Scientist: The target is an L25 domain-containing large ribosomal subunit protein, bL25, from Actinomycetota.

Target sequence: MALFKLVAQERSEFGKGAARRARREGLVPAVVYGQGGVASHVAVDAHELQLALRDAKGIIEISVAGKTLSCAAKDVQRDYIRNSVKHVDLVVLTPAEVSARSAS

Starting nanobody, numbered sequentially along the chain: QVQLQESGGGLVQAGGSLRLSCAASGSIDDIILATWYRQAPGKQREWVATMFRDGDTRYASSVEGRFTLSRDNAKNTVYLQMNSLKPEDTAVYYCNLWDVDDMYWGQGTQVTVSS

Modelled complex:
Amino acid sequence: MALFKLVAQERSEFGKGAARRARREGLVPAVVYGQGGVASHVAVDAHELQLALRDAKGIIEISVAGKTLSCAAKDVQRDYIRNSVKHVDLVVLTPAEVSARSAS
Amino acid sequence: QVQLQESGGGLVQAGGSLRLSCAASGSIDDIILATWYRQAPGKQREWVATMFRDGDTRYASSVEGRFTLSRDNAKNTVYLQMNSLKPEDTAVYYCNLWDVDDMYWGQGTQVTVSS
């Protein structure tokens, strides 16, 4: 199925101010939830993310800190007034899950 | 400023049970991730369990089948039910909650499991 490649930036600052600043810069705060409880807090391009989210079965390939992770969107928090994404939860897929999505 | 308070820790015999609570001291709307970590003396903090906004849960293999997450959205409280406790579960347990903008950490609650 569709593969969307996104480059992510690691986040080192948190809070309402930092999150709002990221969004004003065209980024969306995201969490990439991996195996074994590993969570990476990142920011991704808002436009590319919105394109990727149009395909609910798509694989989102996140590149961050020299690593590439095959993810799916698990939950999307939207600002319905601005028609924009405020935050996204991404879950790293297992090889079996990647194969299942690719076969459909 | 939101603060998290863990409670429910204490001393318990091996095989016993405890229920930890993680309650926000302010208004947190839309908790999106709720995670428990633990840290034993001299060791690195380790992941225990995570609950997503949709209620889905993940557990570390060392606690799966023994620990259960739940939440009360009306109270903005997350619970960790710990059954069949073992001495190796002894640690300070921390909760970590995320909303769309920020994350919050609690101060920790001590759990001690005697043999």

The structures and binding effects here are computed, so they are plausible estimates rather than measurements.

The first candidate is D29S/T57L/W98A. In the binder, D29 and T57 have no steady contact, while W98 rests against target F14 and H41. Is binding up, down or flat?

Colleague: Far down, by prediction, with no reliable binding pose. Alanine probably leaves a gap beside those two rings, though the other substitutions could contribute.

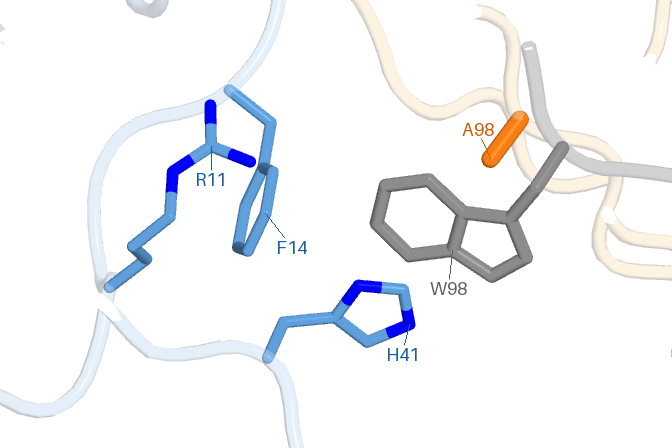
W98A near target R11, F14 and H41, with the old side chain gray, the new one orange and target residues blue. These views use one predicted model apiece and draw its polar contacts as dashes; only those that persist from model to model count as bonds in the text.

Scientist: Is I32D/D54E/D56S a good or bad idea? I32 touches target Q77 and H87, and both aspartates form salt bridges with target K74.

Colleague: Bad; predicted affinity falls sharply and the pose becomes uncertain. Disturbing both of that lysine's partners while making a hydrophobic contact charged may explain it.

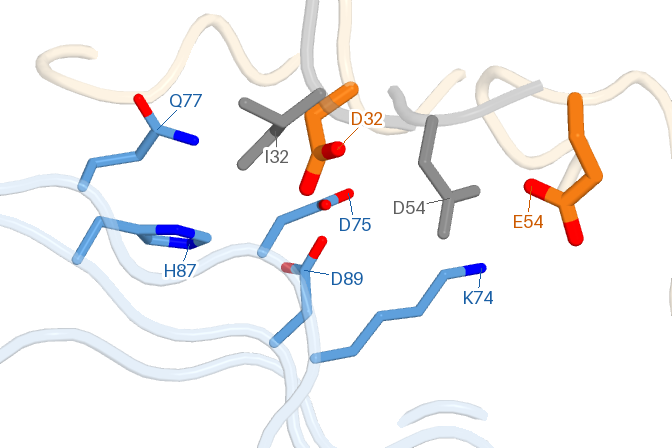
I32D and D54E beside target K74, D75, Q77 and H87.

Scientist: Does T50I/R58L/D102T help or hurt? T50 hydrogen-bonds to target Y33, R58 lies against that ring near the like-charged K74, and D102 touches target G15.

Colleague: It hurts modelled binding badly, leaving no trustworthy pose. Isoleucine lacks threonine's hydroxyl, which may outweigh any relief from charge repulsion.

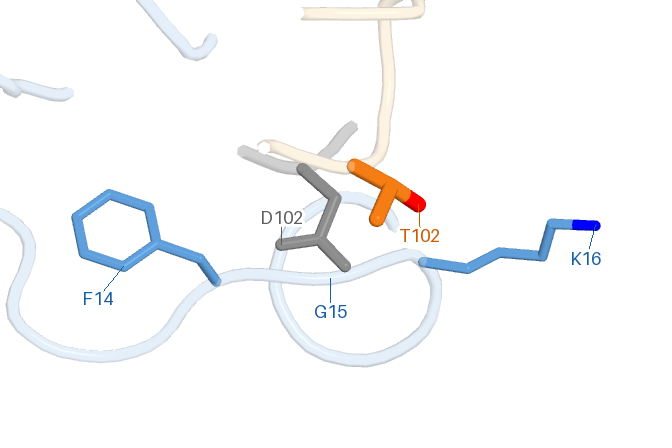
D102T near target F14, G15 and K16.

Scientist: How does I32L/F52Y/D56G affect the favourability of binding? I32 meets target Q77 and H87, F52 meets target Y33 and K74, and D56 pairs with that lysine.

Colleague: It is computed to fall a long way, with no dependable pose. Glycine gives up a salt bridge and loosens the loop, and tyrosine's hydroxyl may fit poorly.

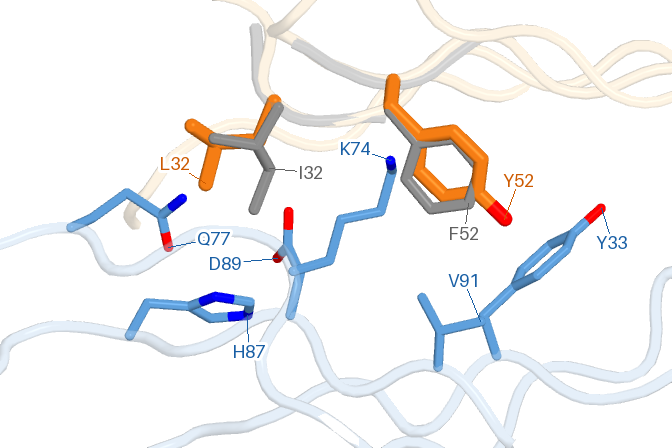
F52Y and I32L laid onto the earlier pose, near target Y33, K74, Q77 and H87.

Scientist: What is T57I/R58Y/W98M likely to do? T57 has no steady partner, R58 touches target Y33, and W98 touches target F14 and H41.

Colleague: Likely weaken binding greatly; the prediction finds no convincing pose. Flexible methionine may be a poor replacement for tryptophan's broad ring, but nothing isolates it.

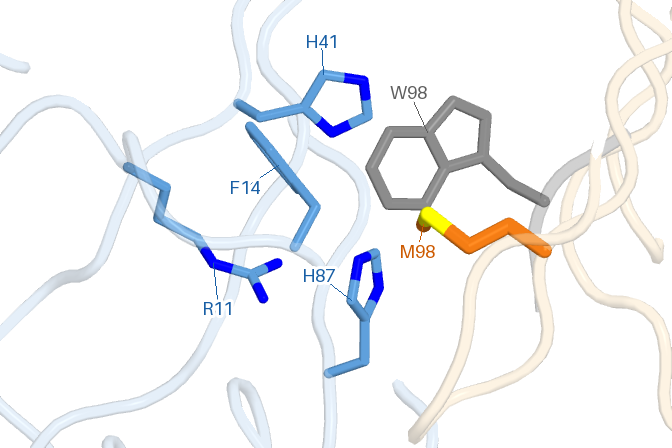
W98M near target F14, H41 and H87.

Scientist: Up, down or flat after I32L/W98D/M103Q? I32 contacts target Q77 and H87, W98 contacts target F14 and H41, and M103 has no regular contact.

Colleague: Up, in the prediction, making this the best design so far. L32 keeps isoleucine's partners, D98 hydrogen-bonds to target H41, and Q103 settles against target F14 and H41. So tryptophan is replaceable, perhaps because glutamine now covers its patch.

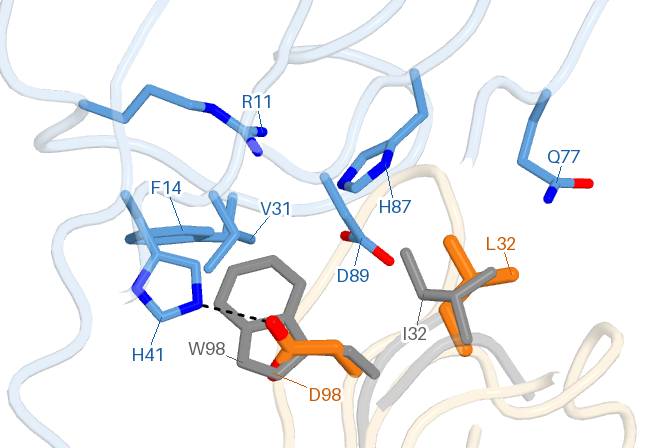
I32L and W98D near target F14, H41, Q77 and H87.

Scientist: From that design, is L33F/T35V/D101E a good or bad idea? L33 grazes target V31 and D89, and T35 has no steady partner. D101 makes backbone hydrogen bonds with target R11 and G15, touches K16 and A19, and forms a salt bridge with R23.

Colleague: Bad; expected affinity drops steeply and no clear pose emerges. Glutamate keeps the charge, but its extra length may upset that close network.

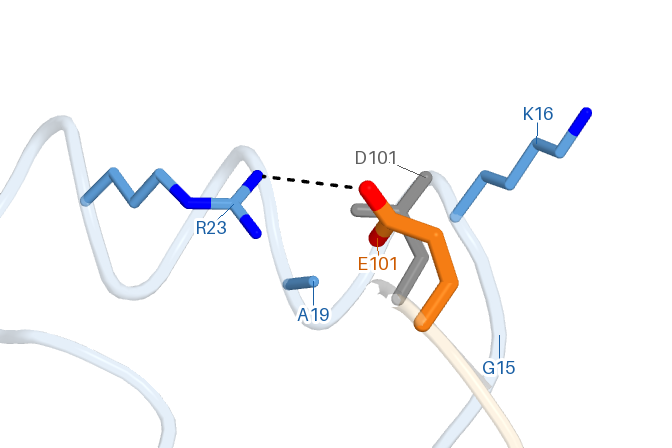
D101E beside target G15, K16, A19 and R23.

Scientist: Does L32P/D101L/D102N help or hurt? L32 touches target Q77 and H87, D101 holds the network around target R23, and D102 touches target F14 and G15.

Colleague: It is predicted to hurt severely, with the pose unresolved. Leucine cannot pair with arginine's charge, and proline may distort CDR1.

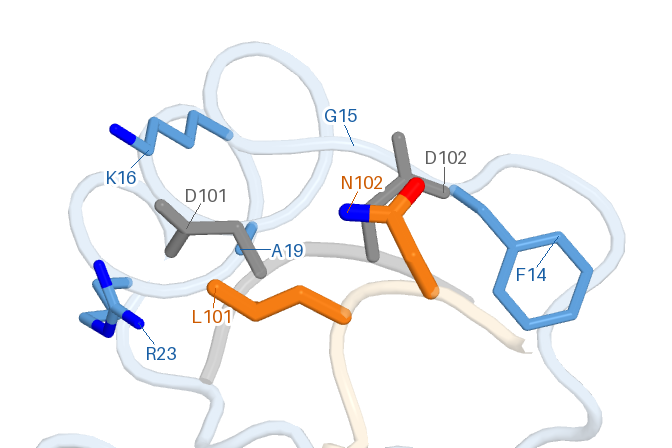
D101L and D102N near target F14, G15, K16 and R23.

Scientist: How does favourability respond to L33M/T50N/D102E? L33 brushes target V31 and D89, T50 leans on target Y33, and D102 on target F14 and G15.

Colleague: It goes far down in the model, without a credible pose. Asparagine may fit the tyrosine less well than threonine does, but the contacts don't settle the cause.

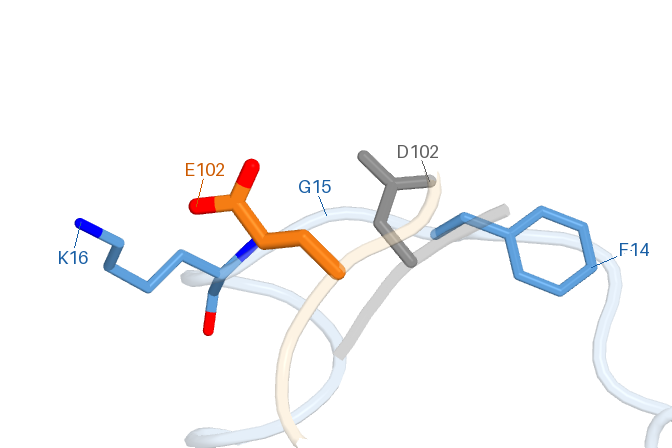
D102E near target F14, G15 and K16.

Scientist: What would you expect from L32G/V100S/Q103I? L32 and V100 both touch target Q77 and H87. V100 also reaches target K86, and its backbone hydrogen-bonds to R23. Q103 covers target F14 and H41.

Colleague: Weaker predicted binding. G32 loses its contacts, S100 keeps only target H87, and I103 retains glutamine's partners. Binder R53 gains contacts with target D75, Q77 and D89, apparently too little to offset shrinking two neighbouring side chains.

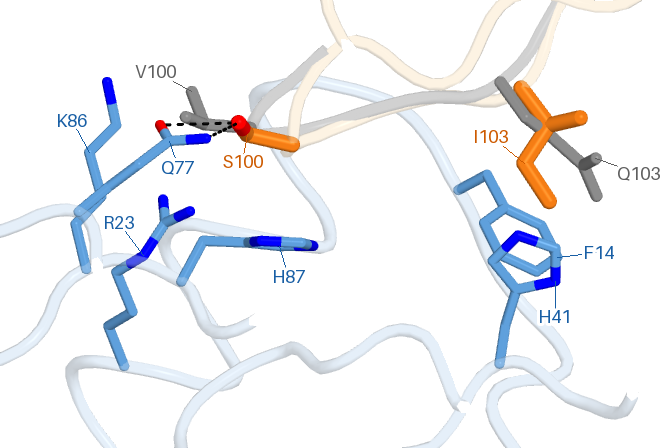
V100S and Q103I near target F14, H41, Q77, K86 and H87.

Scientist: Is binding up, down or flat with L33I/V100P/D102S? L33 skims target V31 and D89, V100 engages target R23, Q77, K86 and H87, and D102 touches target F14 and G15.

Colleague: Predicted up, so this becomes the best design so far. I33 sits against target Y33 and D89, P100 keeps valine's contacts, and S102 only grazes its partners. Binder D30 gains a salt bridge with target K86 and binder R53 meets target D75 and Q77, though L32 loses contact. Closer packing at 33 and a stiffer CDR3 may both help.

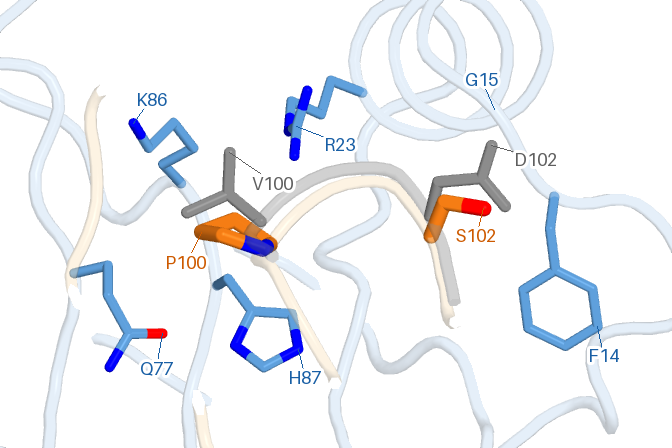
V100P and D102S near target F14, G15, R23, K86 and H87.

Scientist: Building on that, is R53M/D56F/R58F a good or bad idea? R53 touches target D75 and Q77 and pairs with D89. D56 pairs with target K74, and R58 brushes target Y33, G34 and V91.

Colleague: Bad; computed affinity plunges and the pose is unreliable. Hydrophobic side chains probably cannot replace two salt bridges on this charged surface.

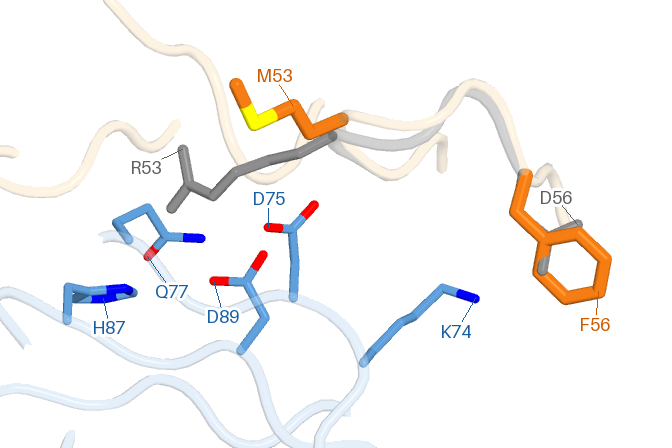
R53M and D56F laid onto the earlier pose, near target K74, D75, Q77 and D89.

Scientist: Does I33M/D98H/P100T help or hurt? I33 touches target Y33 and D89, D98 hydrogen-bonds to target Y33 and H41, and P100 engages target R23, Q77, K86 and H87.

Colleague: It helps in the prediction, and becomes the best design so far. M33 keeps target Y33 and T100 keeps proline's contacts. H98 lies against target V31 and H41 and hydrogen-bonds to D89, an acid that plausibly prefers histidine to aspartate. Binder L32 and R58 regain packing, while D30 loses its salt bridge and R53 keeps only target D75.

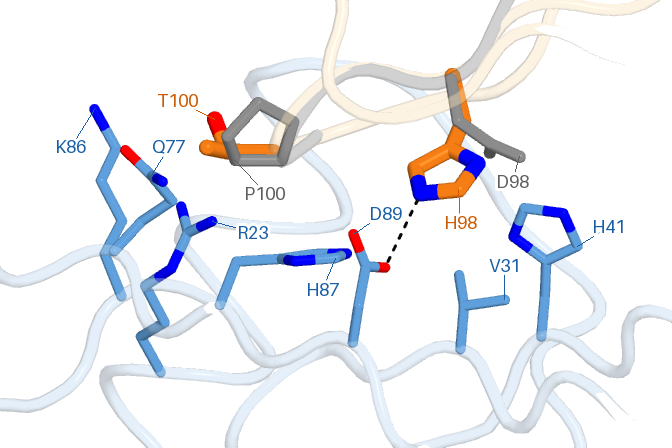
P100T and D98H near target R23, V31, H41, H87 and D89.

Scientist: From there, how does D29F/T50S/D99A affect favourability? D29 now forms a salt bridge with target K16, T50 hydrogen-bonds and packs with target Y33, and D99 grazes target H87.

Colleague: It is modelled to drop heavily, with no settled pose. Losing the charge pair may matter, as may the methyl group that serine lacks.

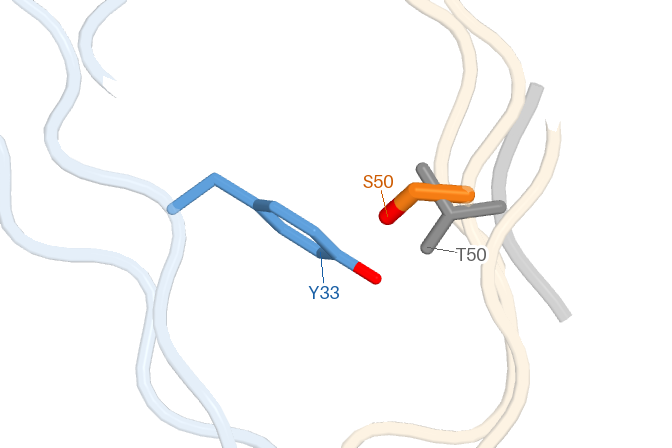
T50S beside target Y33.

Scientist: What is M33V/F52A/D101W likely to do? M33 touches target Y33, F52 spans target Y33, K74 and V91, and D101's network now includes salt bridges with both target K16 and R23.

Colleague: Likely diminish predicted binding greatly. V33 and A52 still touch target Y33, but alanine reaches neither K74 nor V91. W101 keeps the backbone bond to target G15 and some packing, but loses the R11 bond and both salt bridges. New salt bridges from binder R53 and R58 apparently cannot compensate.

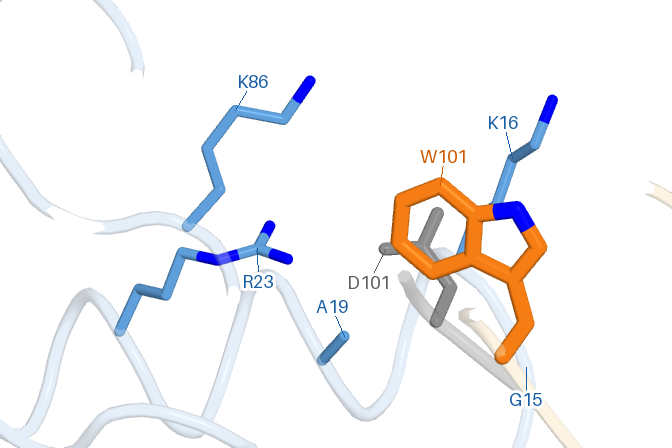
D101W near target G15, K16, A19 and R23.

Scientist: Up, down or flat for L32K/D54E/H98F? L32 touches target Q77 and H87, D54 pairs with target K74, and H98 contacts target V31, H41 and D89.

Colleague: Far down, as computed, and the pose is in doubt. Phenylalanine cannot hydrogen-bond to target D89. Both candidates containing D54E fare poorly, hinting that length matters there too.

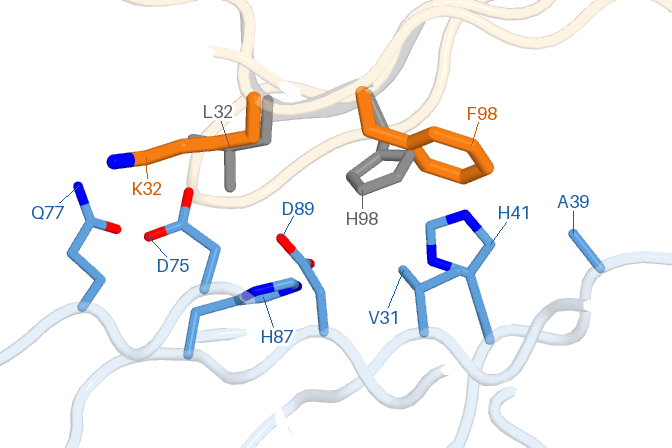
H98F and L32K near target V31, H41, Q77, H87 and D89.

Scientist: Is M33Y/R53Y/T100N a good or bad idea? M33 touches the target's Y33, R53 touches target D75, and T100 engages target R23, Q77, K86 and H87.

Colleague: Bad; predicted affinity falls greatly, with no reliable pose. Two added rings may crowd the interface, and asparagine may pack less well than threonine.

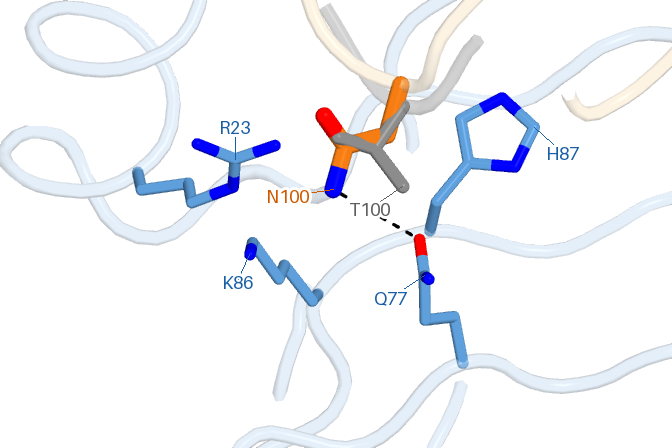
T100N near target R23, Q77, K86 and H87.

Scientist: Does D29F/T50G/F52Y help or hurt? D29 pairs with target K16, T50 hydrogen-bonds to target Y33, and F52 spans target Y33, K74 and V91.

Colleague: It hurts modelled binding greatly. Y52 keeps phenylalanine's partners, but F29 and G50 make no steady contact, and binder R53 and R58 lose packing. Those losses probably outweigh a new hydrogen bond from binder H98 to target Y33.

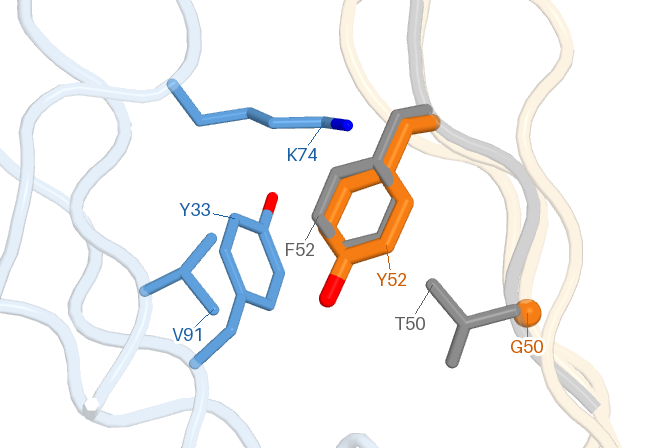
F52Y and T50G near target Y33, K74 and V91.

Scientist: Which design is best overall?

Colleague: The one produced by I33M/D98H/P100T. It carries I32L/L33M/W98H/V100T/D102S/M103Q relative to the start, and is predicted to bind far better, with a confidently modelled interface.

Its sequence: QVQLQESGGGLVQAGGSLRLSCAASGSIDDILMATWYRQAPGKQREWVATMFRDGDTRYASSVEGRFTLSRDNAKNTVYLQMNSLKPEDTAVYYCNLHDTDSQYWGQGTQVTVSS

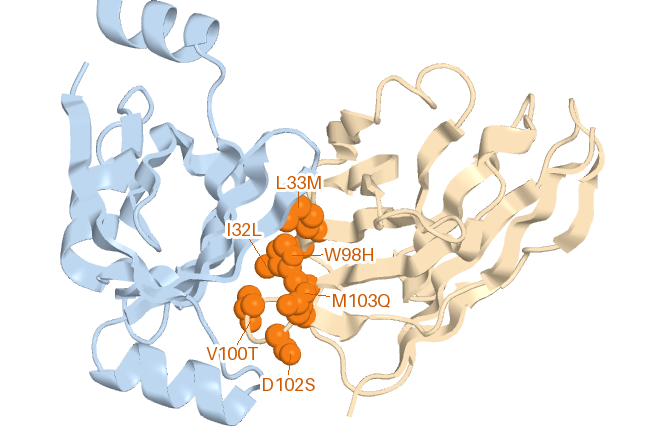
The final complex, with the target pale blue, the binder pale orange and side chains that differ from the start as orange spheres.

Scientist: What does this target want from a binder?

Colleague: The predictions favour acids facing its basic residues: binder D101 at target K16 and R23, D29 at K16, and D54 and D56 at K74. Around target Y33 they favour binder T50's hydroxyl and methyl, F52's ring, and methionine at 33, with R58 alongside. Binder R53 suits target D75, and framework W47 covers target G36 and G37.

Near target Q77 and H87, they favour leucine at binder position 32 and a compact threonine, proline or valine at 100. Histidine at 98 offers target V31, H41 and D89 both packing and hydrogen bonding, while S102 and Q103 cover target F14.

They disfavour removing those acids, lengthening D54 or D101, replacing T50 or F52, making CDR2's charged positions hydrophobic, and shrinking 32 and 100 together. Every candidate changes three residues, so each single-position preference remains an inference.